# Side-chain swaps in a nanobody against NADH dehydrogenase 1 alpha subunit 2

The target is NADH dehydrogenase [ubiquinone] 1 alpha subcomplex subunit 2 from Trichogramma.

Target sequence: MAAIRLGSKIKELRILLCSQSKSSEGARNFIEENYVNLKQAHPNVPILVRECLKIEPRIYVRAEQGKESWLSIGSMSSTDIAQKLQKAASEE

Starting nanobody, numbered sequentially: QVQLQESGGGLVQAGGSLRLSCAASGSISDDDEMTWYRQAPGKQREWVATMELGIDIDYASSVEGRFTLSRDNAKNTVYLQMNSLKPEDTAVYYCNLGGEFSDYWGQGTQVTVSS

In silico complex, binder last:
Amino acid sequence: MAAIRLGSKIKELRILLCSQSKSSEGARNFIEENYVNLKQAHPNVPILVRECLKIEPRIYVRAEQGKESWLSIGSMSSTDIAQKLQKAASEE
Amino acid sequence: QVQLQESGGGLVQAGGSLRLSCAASGSISDDDEMTWYRQAPGKQREWVATMELGIDIDYASSVEGRFTLSRDNAKNTVYLQMNSLKPEDTAVYYCNLGGEFSDYWGQGTQVTVSS
């Protein structure tokens, strides 16, 4: 997978997941595989990771003008999560 | 309250096609997502495809190019067209309607792909 590139209007990512559940396994792998590259490519975009027991994983994407959306990422592979985030966050 | 009913599952030979339906009863929001998941015996549940009500459709990489999601708003129904089926697509397929504060599931429909 090519490195994920966030659009210039993206201001913050919040990633919620469970440290133990099977449904968050892809999300844990996604963070392990992509967090450093994302921070290196976008040093001014906060990427906040929050672990909660028994939570279905989500990515909240905050854009300009206070716009916020969320992505369901449960039971998805790391690769599929990356593709979903790239699609949702790649616009200007 | 929303109830979801899946249908269209069955037995098919490898290379064949099936079309699954997920019919919703009750009101659904244009902001909700319709998602198909599947679960084979002894395996964890796997995401297959999501339609954000509107226009955005996403597929798992394992099915992209073979499966197509579509919607008939007049019938309040989402369809999953499954082509070029493989034995590894064998699973119970579940329909989910979800928003930030809502989560509705159907009972599942069995798809069996024989070699």
């Amino acid at each position: 997978m090519a490195a994920i590139r966030l659009g210039s209007k993206i201001k913050e990512l919040r990633i919620l997941l469970c440290s133990q559940s099977k449904s968050s396994e892809g999300a844990r792998n996604f963070i392990e595989e992509n967090y450093v590259n994302l921070k290196q490519a976008h040093p001014n975009v906060p990427i906040l990771v929050r672990e909660c027991l028994k939570i279905e994983p989500r990515i909240y994407v905050r854009a300009e003008q206070g716009k916020e959306s969320w992505l369901s990422i449960g039971s998805m592979s790391s690769t599929d999560i990356a593709q979903k985030l790239q699609k949702a966050a790649s616009e200007e | 309250q929303v109830q979801l009913q899946e249908s269209g599952g069955g037995l098919v030979q490898a290379g064949g096609s099936l079309r699954l339906s997920c019919a919703a009863s009750g009101s659904i929001s244009d902001d909700d997502e319709m998602t198909w998941y599947r679960q084979a015996p002894g395996k964890q549940r796997e995401w297959v495809a999501t339609m954000e009500l509107g226009i955005d459709i996403d597929y798992a990489s394992s099915v992209e190019g073979r499966f197509t999601l579509s919607r008939d708003n007049a019938k309040n129904t989402v369809y999953l067209q499954m082509n070029s089926l493989k034995p590894e697509d064998t699973a119970v397929y579940y329909c989910n309607l979800g928003g930030e504060f809502s989560d509705y599931w159907g009972q599942g429909t069995q798809v069996t792909v024989s070699s």

All structures here are computed, and every statement about binding is a prediction from a modelled interface rather than a measurement.

## 1. Positions 98 and 100

The first candidate has glutamine in place of Gly98 and proline in place of Glu100, both in CDR3, and it ranks worse than the starting design, which remains the reference. Gly98 had no steady contact, while Glu100 lay against the target's Trp70 and made a backbone hydrogen bond to its Arg58. The candidate cannot be placed reliably, and neither swap can be singled out.

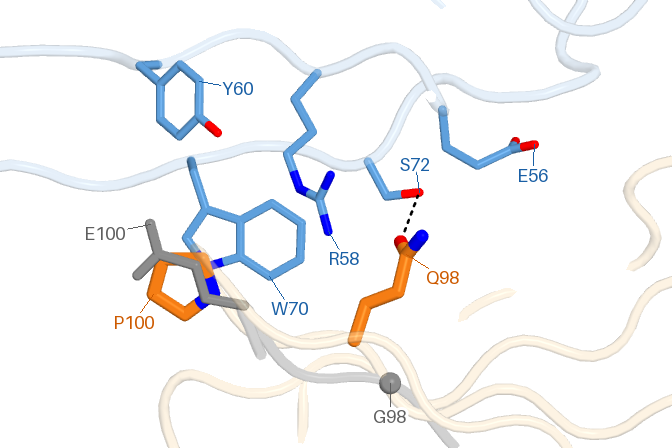
Gln98 and Pro100 near target Arg58, Tyr60 and Trp70, with old side chains gray, new ones orange and target residues blue. Dashes in these pictures mark polar contacts in a single prediction; a bond that most other predictions lack is treated as absent in the text.

## 2. Position 33

With arginine in place of Glu33 in CDR1, predicted binding is much stronger. The glutamate only grazed the target's Ser72 and Lys84, whereas arginine rests against Trp70 and hydrogen-bonds to its backbone. A long side chain tipped with hydrogen-bond donors seems well suited to this exposed aromatic strand. The binder's Glu100 also gains contact with target Tyr60, and this candidate becomes the reference.

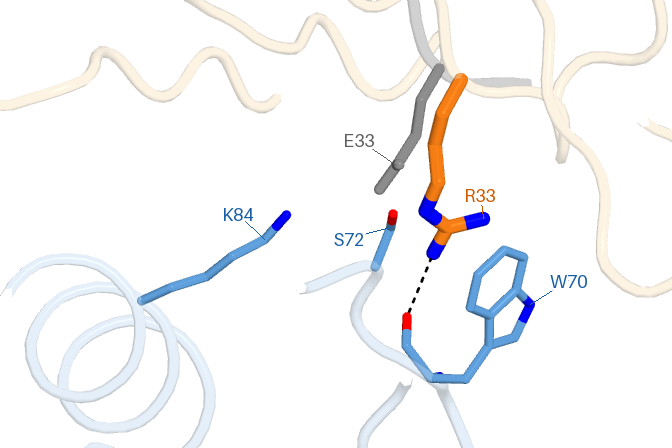
Arginine in place of Glu33, with target Trp70, Ser72 and Lys84.

## 3. Positions 99 and 100

Arginine in place of Gly99, together with proline in place of Glu100, gives a better predicted binder. Gly99 merely brushed the target's Trp70, but Arg99 makes a backbone hydrogen bond to target Arg58. Pro100 retains the glutamate's contact with Trp70 and has backbone hydrogen bonds to Arg58 and Tyr60.

Elsewhere, binder Asp31 gains a backbone hydrogen bond to Trp70 and binder Phe101 meets Tyr60, while framework hydrogen bonds to target Glu25 and Ser75 disappear. The pair may settle CDR3 against the target's strands, and both swaps enter the reference.

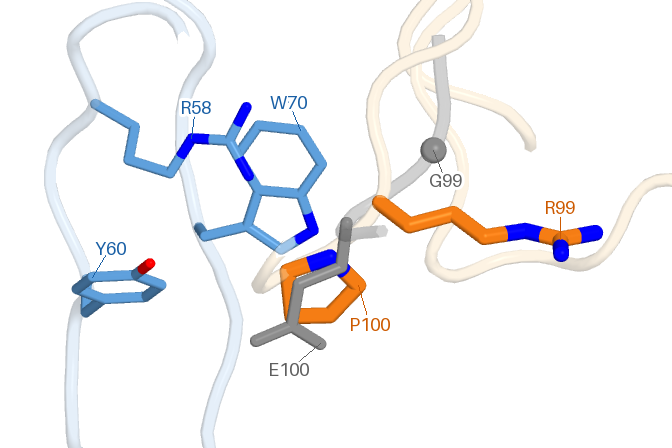
Arg99 and Pro100, with target Arg58, Tyr60 and Trp70.

## 4. Position 98

Glutamine in place of Gly98, now alone, is predicted to diminish binding sharply. The glycine only skims the target's Trp70, yet without it no dependable pose emerges. The loop may need glycine's small size or backbone freedom.

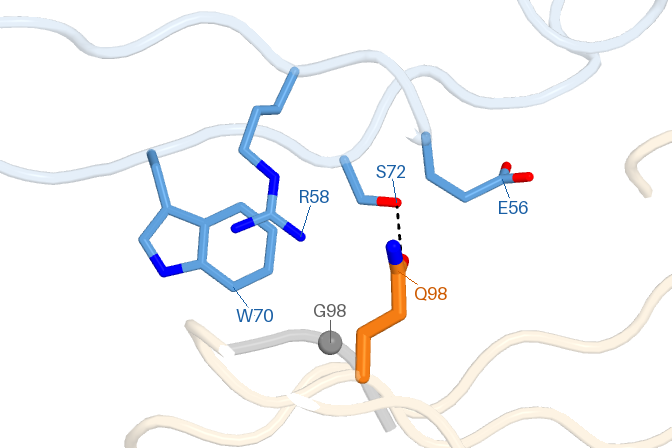
Glutamine in place of Gly98, with target Glu56, Arg58 and Trp70.

## 5. Position 33

Restoring glutamate in place of Arg33 makes predicted affinity fall steeply. Glutamate still touches the target's Trp70 but cannot donate arginine's hydrogen bond to that backbone, and contact with Ser72 is lost. New backbone hydrogen bonds from binder Trp47 and Ser102 evidently do not compensate.

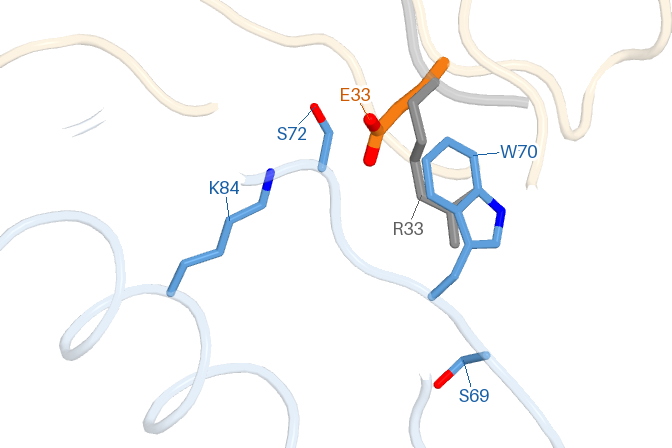
Glutamate in place of Arg33, with target Trp70, Ser72 and Lys84.

## 6. Positions 33 and 58

This candidate combines glutamate in place of Arg33 with tryptophan in place of Asp58 in CDR2, and it ranks worse. Glu33 trades the hydrogen bond to target Trp70 for bonds to Ser72 and a salt bridge to Lys84. Trp58 leans on the target's Lys84 and Lys87, where aspartate formed salt bridges. The decline is milder than with Glu33 alone, although the reference still stands.

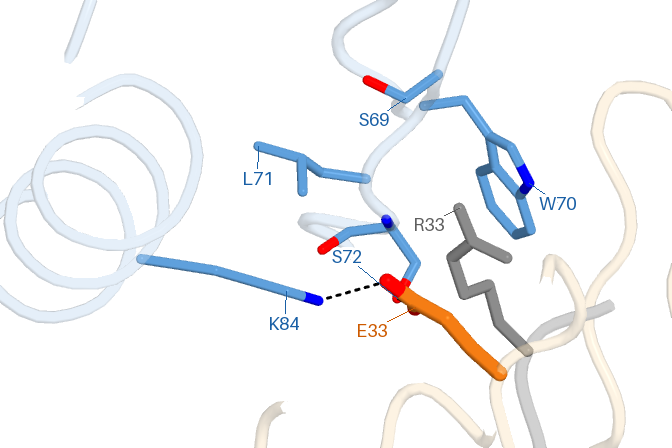
Glutamate in place of Arg33, with target Trp70, Ser72 and Lys84.

## 7. Positions 56 and 102

Predicted binding is far weaker with leucine in place of Asp56 in CDR2 and aspartate in place of Ser102 in CDR3. Asp56 formed a salt bridge with the target's Lys87, and Ser102 lay at the fringe of its Ile55 and Arg58. The modelled pose is unreliable. Losing the charge pair could matter, but the swaps are not separated.

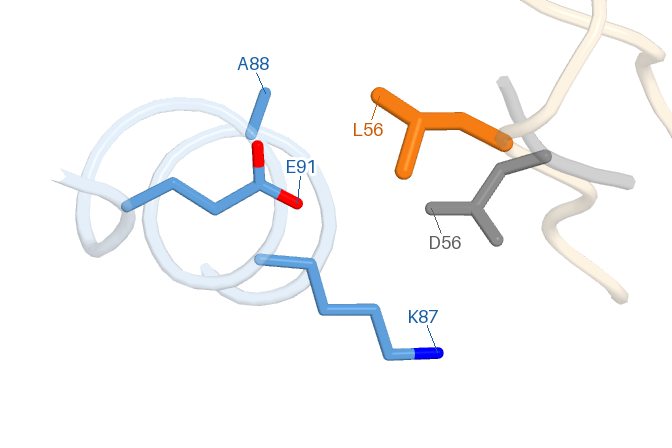
Leucine in place of Asp56, with target Lys87, Ala88 and Glu91.

## 8. Positions 58 and 98

Tryptophan in place of Asp58 and glutamine in place of Gly98 yield a much poorer predicted binder. The acid that paired with target Lys84 and Lys87 is gone, and the binder finds no convincing position. Gln98 has this effect by itself, so little is learned about the tryptophan.

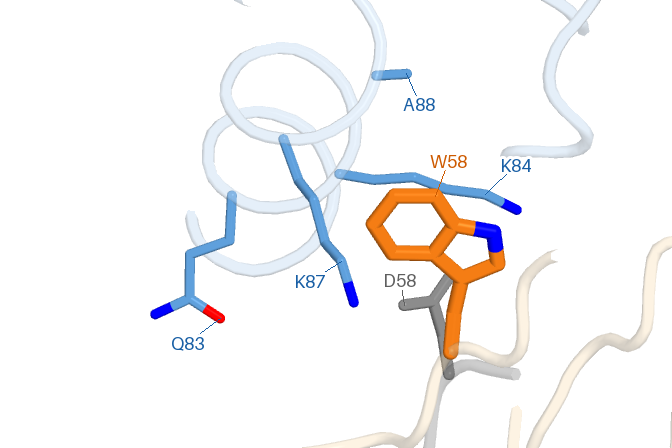
Tryptophan in place of Asp58, with target Lys84 and Lys87.

## 9. Positions 31 and 56

With isoleucine in place of Asp31 in CDR1 and tryptophan in place of Asp56, the candidate ranks far worse. The aspartates supplied, respectively, a backbone hydrogen bond to target Trp70 and a salt bridge to target Lys87. The new pose is uncertain, and either hydrophobic replacement could be responsible.

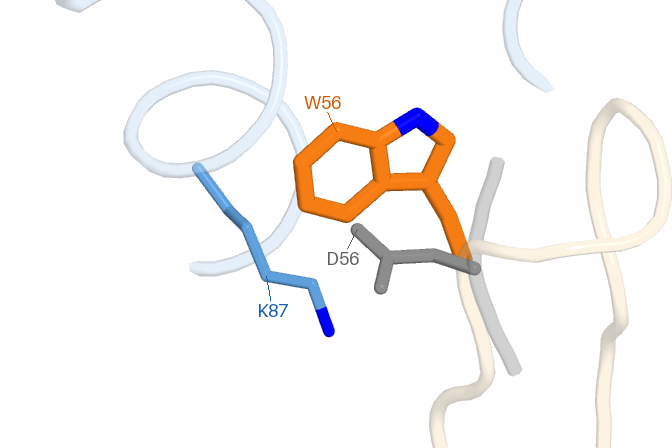
Tryptophan in place of Asp56 near target Lys87, with the candidate laid onto the reference's pose.

## 10. Positions 58 and 103

Predicted affinity drops sharply with tryptophan in place of Asp58 and isoleucine in place of Asp103 in CDR3. Asp103 sat against the target's Ile55 and Glu56, hydrogen-bonded to the Glu56 backbone and formed a salt bridge with Arg58. Both swaps remove acids facing basic target residues, which may explain why no trustworthy pose results.

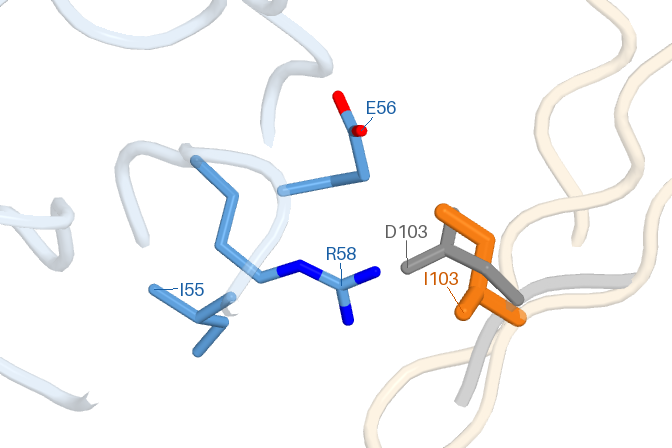
Isoleucine in place of Asp103, with target Ile55, Glu56 and Arg58.

## 11. Position 31

Tyrosine in place of Asp31 is predicted to diminish binding greatly. The candidate cannot be positioned with confidence. Aspartate bonded to target Trp70 through the backbone, which tyrosine could also do, so that contact does not explain the loss.

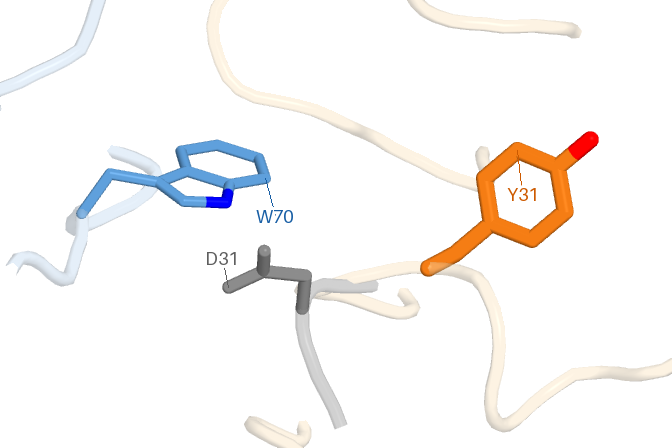
Tyrosine in place of Asp31 near target Trp70, with the candidate laid onto the reference's pose.

## 12. Position 100

Alanine in place of Pro100 makes a poorer predicted binder. The backbone hydrogen bonds to target Arg58 and Tyr60 persist, as does contact with Trp70. With the contacts unchanged, proline's advantage may lie in its ring, which restricts the loop's shape.

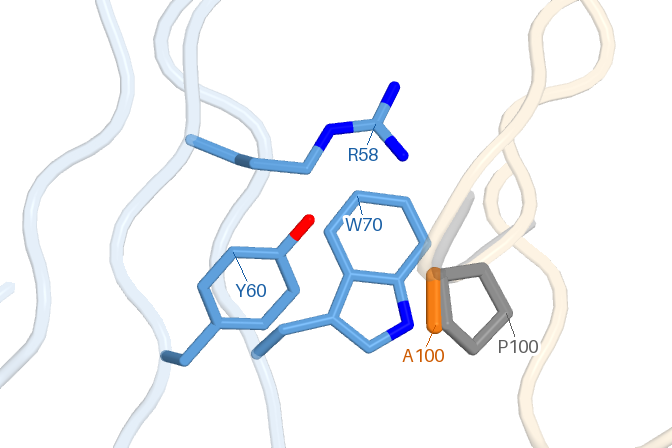
Alanine in place of Pro100, with target Arg58, Tyr60 and Trp70.

## 13. Position 100

With phenylalanine in place of Pro100, predicted binding is weaker. The new residue preserves proline's contacts and also lies against target Tyr60 and Glu68, but the binder's Phe101 loses its hold on Tyr60. Since smaller and larger residues both fall short, backbone restraint seems more valuable here than added surface.

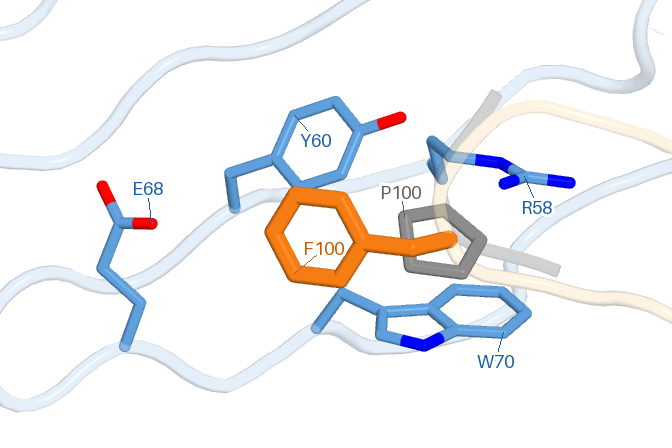
Phenylalanine in place of Pro100, with target Tyr60, Glu68 and Trp70.

## 14. Position 99

Threonine in place of Arg99 leaves predicted affinity essentially unchanged. The backbone hydrogen bond to target Arg58 survives, although binder Phe101 slips off target Tyr60. This position appears to act through its main chain, with no need for a positive charge. The reference keeps arginine.

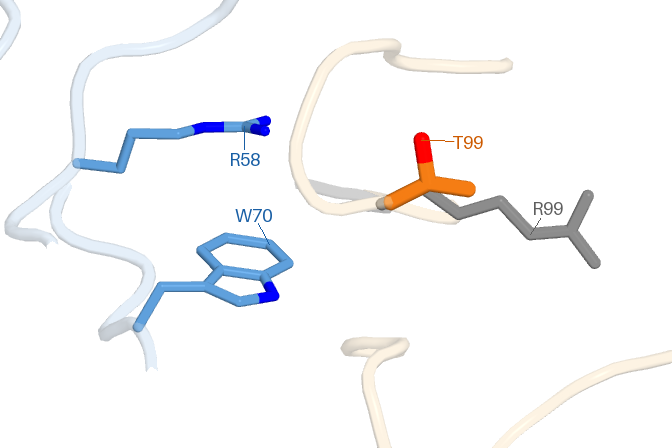
Threonine in place of Arg99, with target Arg58 and Trp70.

## 15. Position 52

Serine in place of Glu52 in CDR2 is predicted to boost binding. Glutamate formed a salt bridge with the target's Lys84, which serine scarcely reaches, so the contacts do not account for the gain. Binder Asp58 already pairs with that lysine, and another buried acid nearby may cost more than it returns. Ser52 joins the reference.

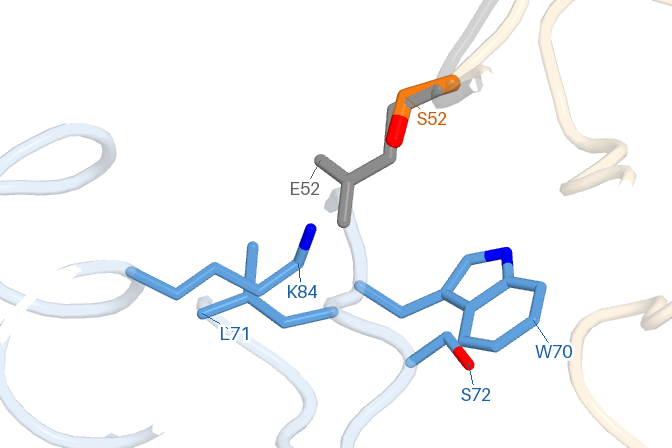
Serine in place of Glu52, with target Trp70, Ser72 and Lys84.

## 16. Positions 98 and 103

Glutamine in place of Gly98 and isoleucine in place of Asp103 rank far below the new reference. Isoleucine cannot reproduce the salt bridge to target Arg58, and the pose is unresolved. Because Gln98 is so damaging alone, the isoleucine's share is unknown.

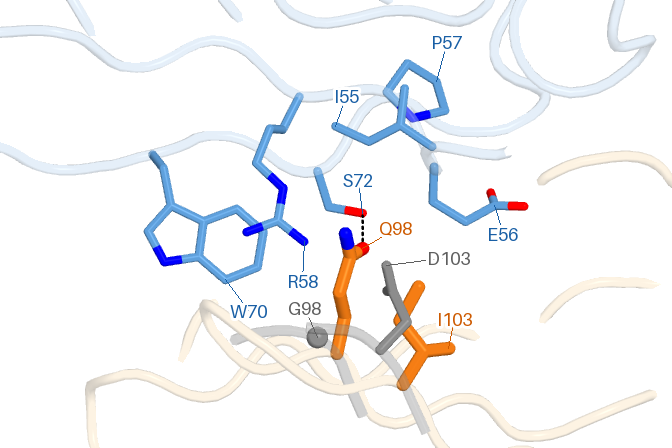
Gln98 and Ile103, with target Ile55, Glu56, Arg58 and Trp70.

## 17. Position 98

When glutamine in place of Gly98 is the only swap, predicted binding is again much weaker. Glycine's light touch on target Trp70 gives way to an unreliable pose, suggesting that Ser52 does nothing to relieve the need for glycine.

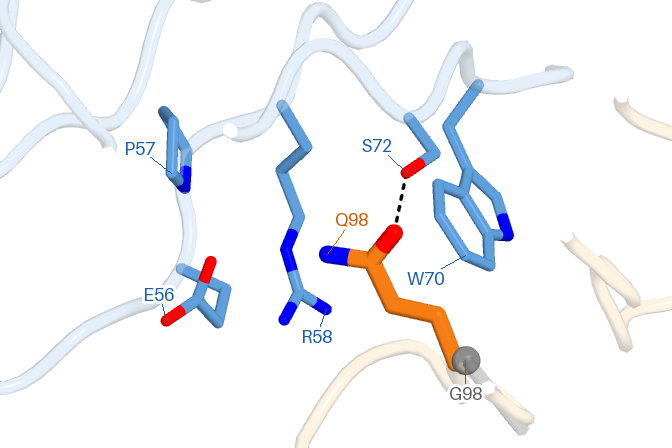
Glutamine in place of Gly98, with target Glu56, Arg58 and Trp70.

## 18. Position 31

Leucine in place of Asp31 produces a far poorer predicted binder. The backbone hydrogen bond to target Trp70 remains, and binder Ile57 even gains one to target Lys87, so the contacts offer no explanation. Taken with the tyrosine result, this suggests that CDR1 prefers a small polar or acidic residue here.

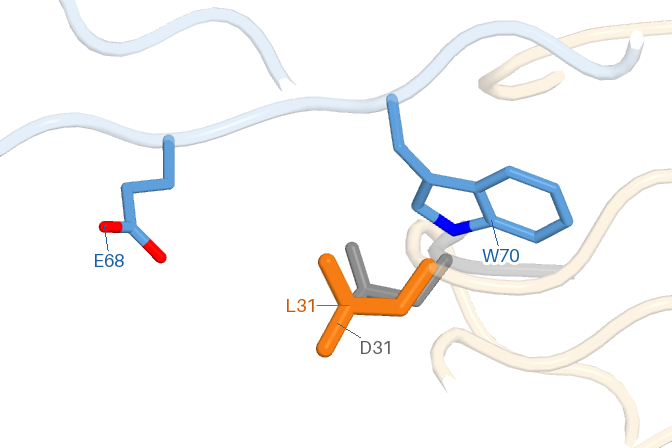
Leucine in place of Asp31, with target Glu68 and Trp70.

## 19. Position 33

With glutamate in place of Arg33, this time alongside Ser52, predicted affinity falls markedly. Glu33 hydrogen-bonds to the target's Ser72 backbone and forms a salt bridge with Lys84, but binder Asp58 loses its own bridge to that lysine. The hydrogen bond to the target's Trp70 backbone is missing, as in every Glu33 design, which points to that bond as arginine's likely advantage.

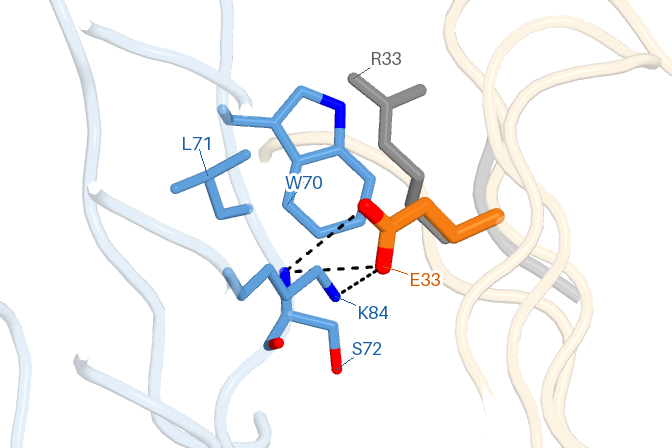
Glutamate in place of Arg33, with target Trp70, Ser72 and Lys84.

## What the predictions favor

The best design is candidate 15, which carries Arg33, Ser52, Arg99 and Pro100. It ranks far better than the starting nanobody and has a confidently modelled interface.

Final sequence: QVQLQESGGGLVQAGGSLRLSCAASGSISDDDRMTWYRQAPGKQREWVATMSLGIDIDYASSVEGRFTLSRDNAKNTVYLQMNSLKPEDTAVYYCNLGRPFSDYWGQGTQVTVSS

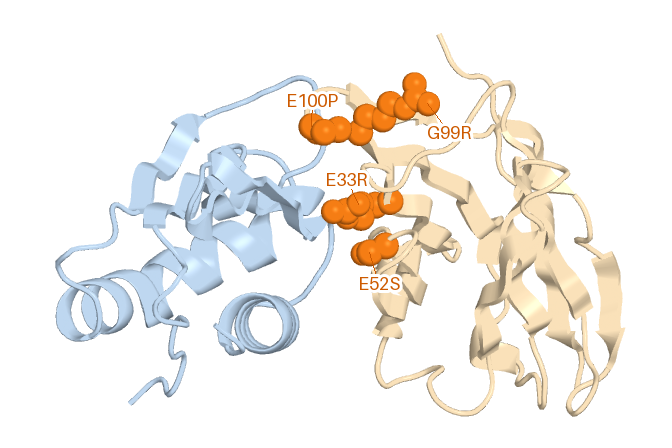
The final complex, with the target pale blue, the binder pale orange and side chains that differ from the start as orange spheres.

The predictions favor a binder that grips the target's strand residues Arg58, Tyr60 and Trp70. Binder position 33 does best with arginine, lying against Trp70 and bonding to its backbone. CDR3 favors glycine at 98 and proline at 100, while 99 accepts arginine or threonine. Position 31 prefers aspartate to bulky hydrophobic residues.

Around this core, binder Asp56 and Asp58 pair with the target's helical lysines, and Asp103 with its Arg58. These acids seem worth keeping, although none was swapped alone. Framework residues Tyr37 and Trp47 cover target Ser75 and were never varied.

The predictions disfavor glutamine at 98, alanine or phenylalanine at 100, and leucine or tyrosine at 31. They also disfavor extra acids directed at target Lys84: serine outranks glutamate at 52, and arginine outranks it at 33, even when the glutamate forms a salt bridge.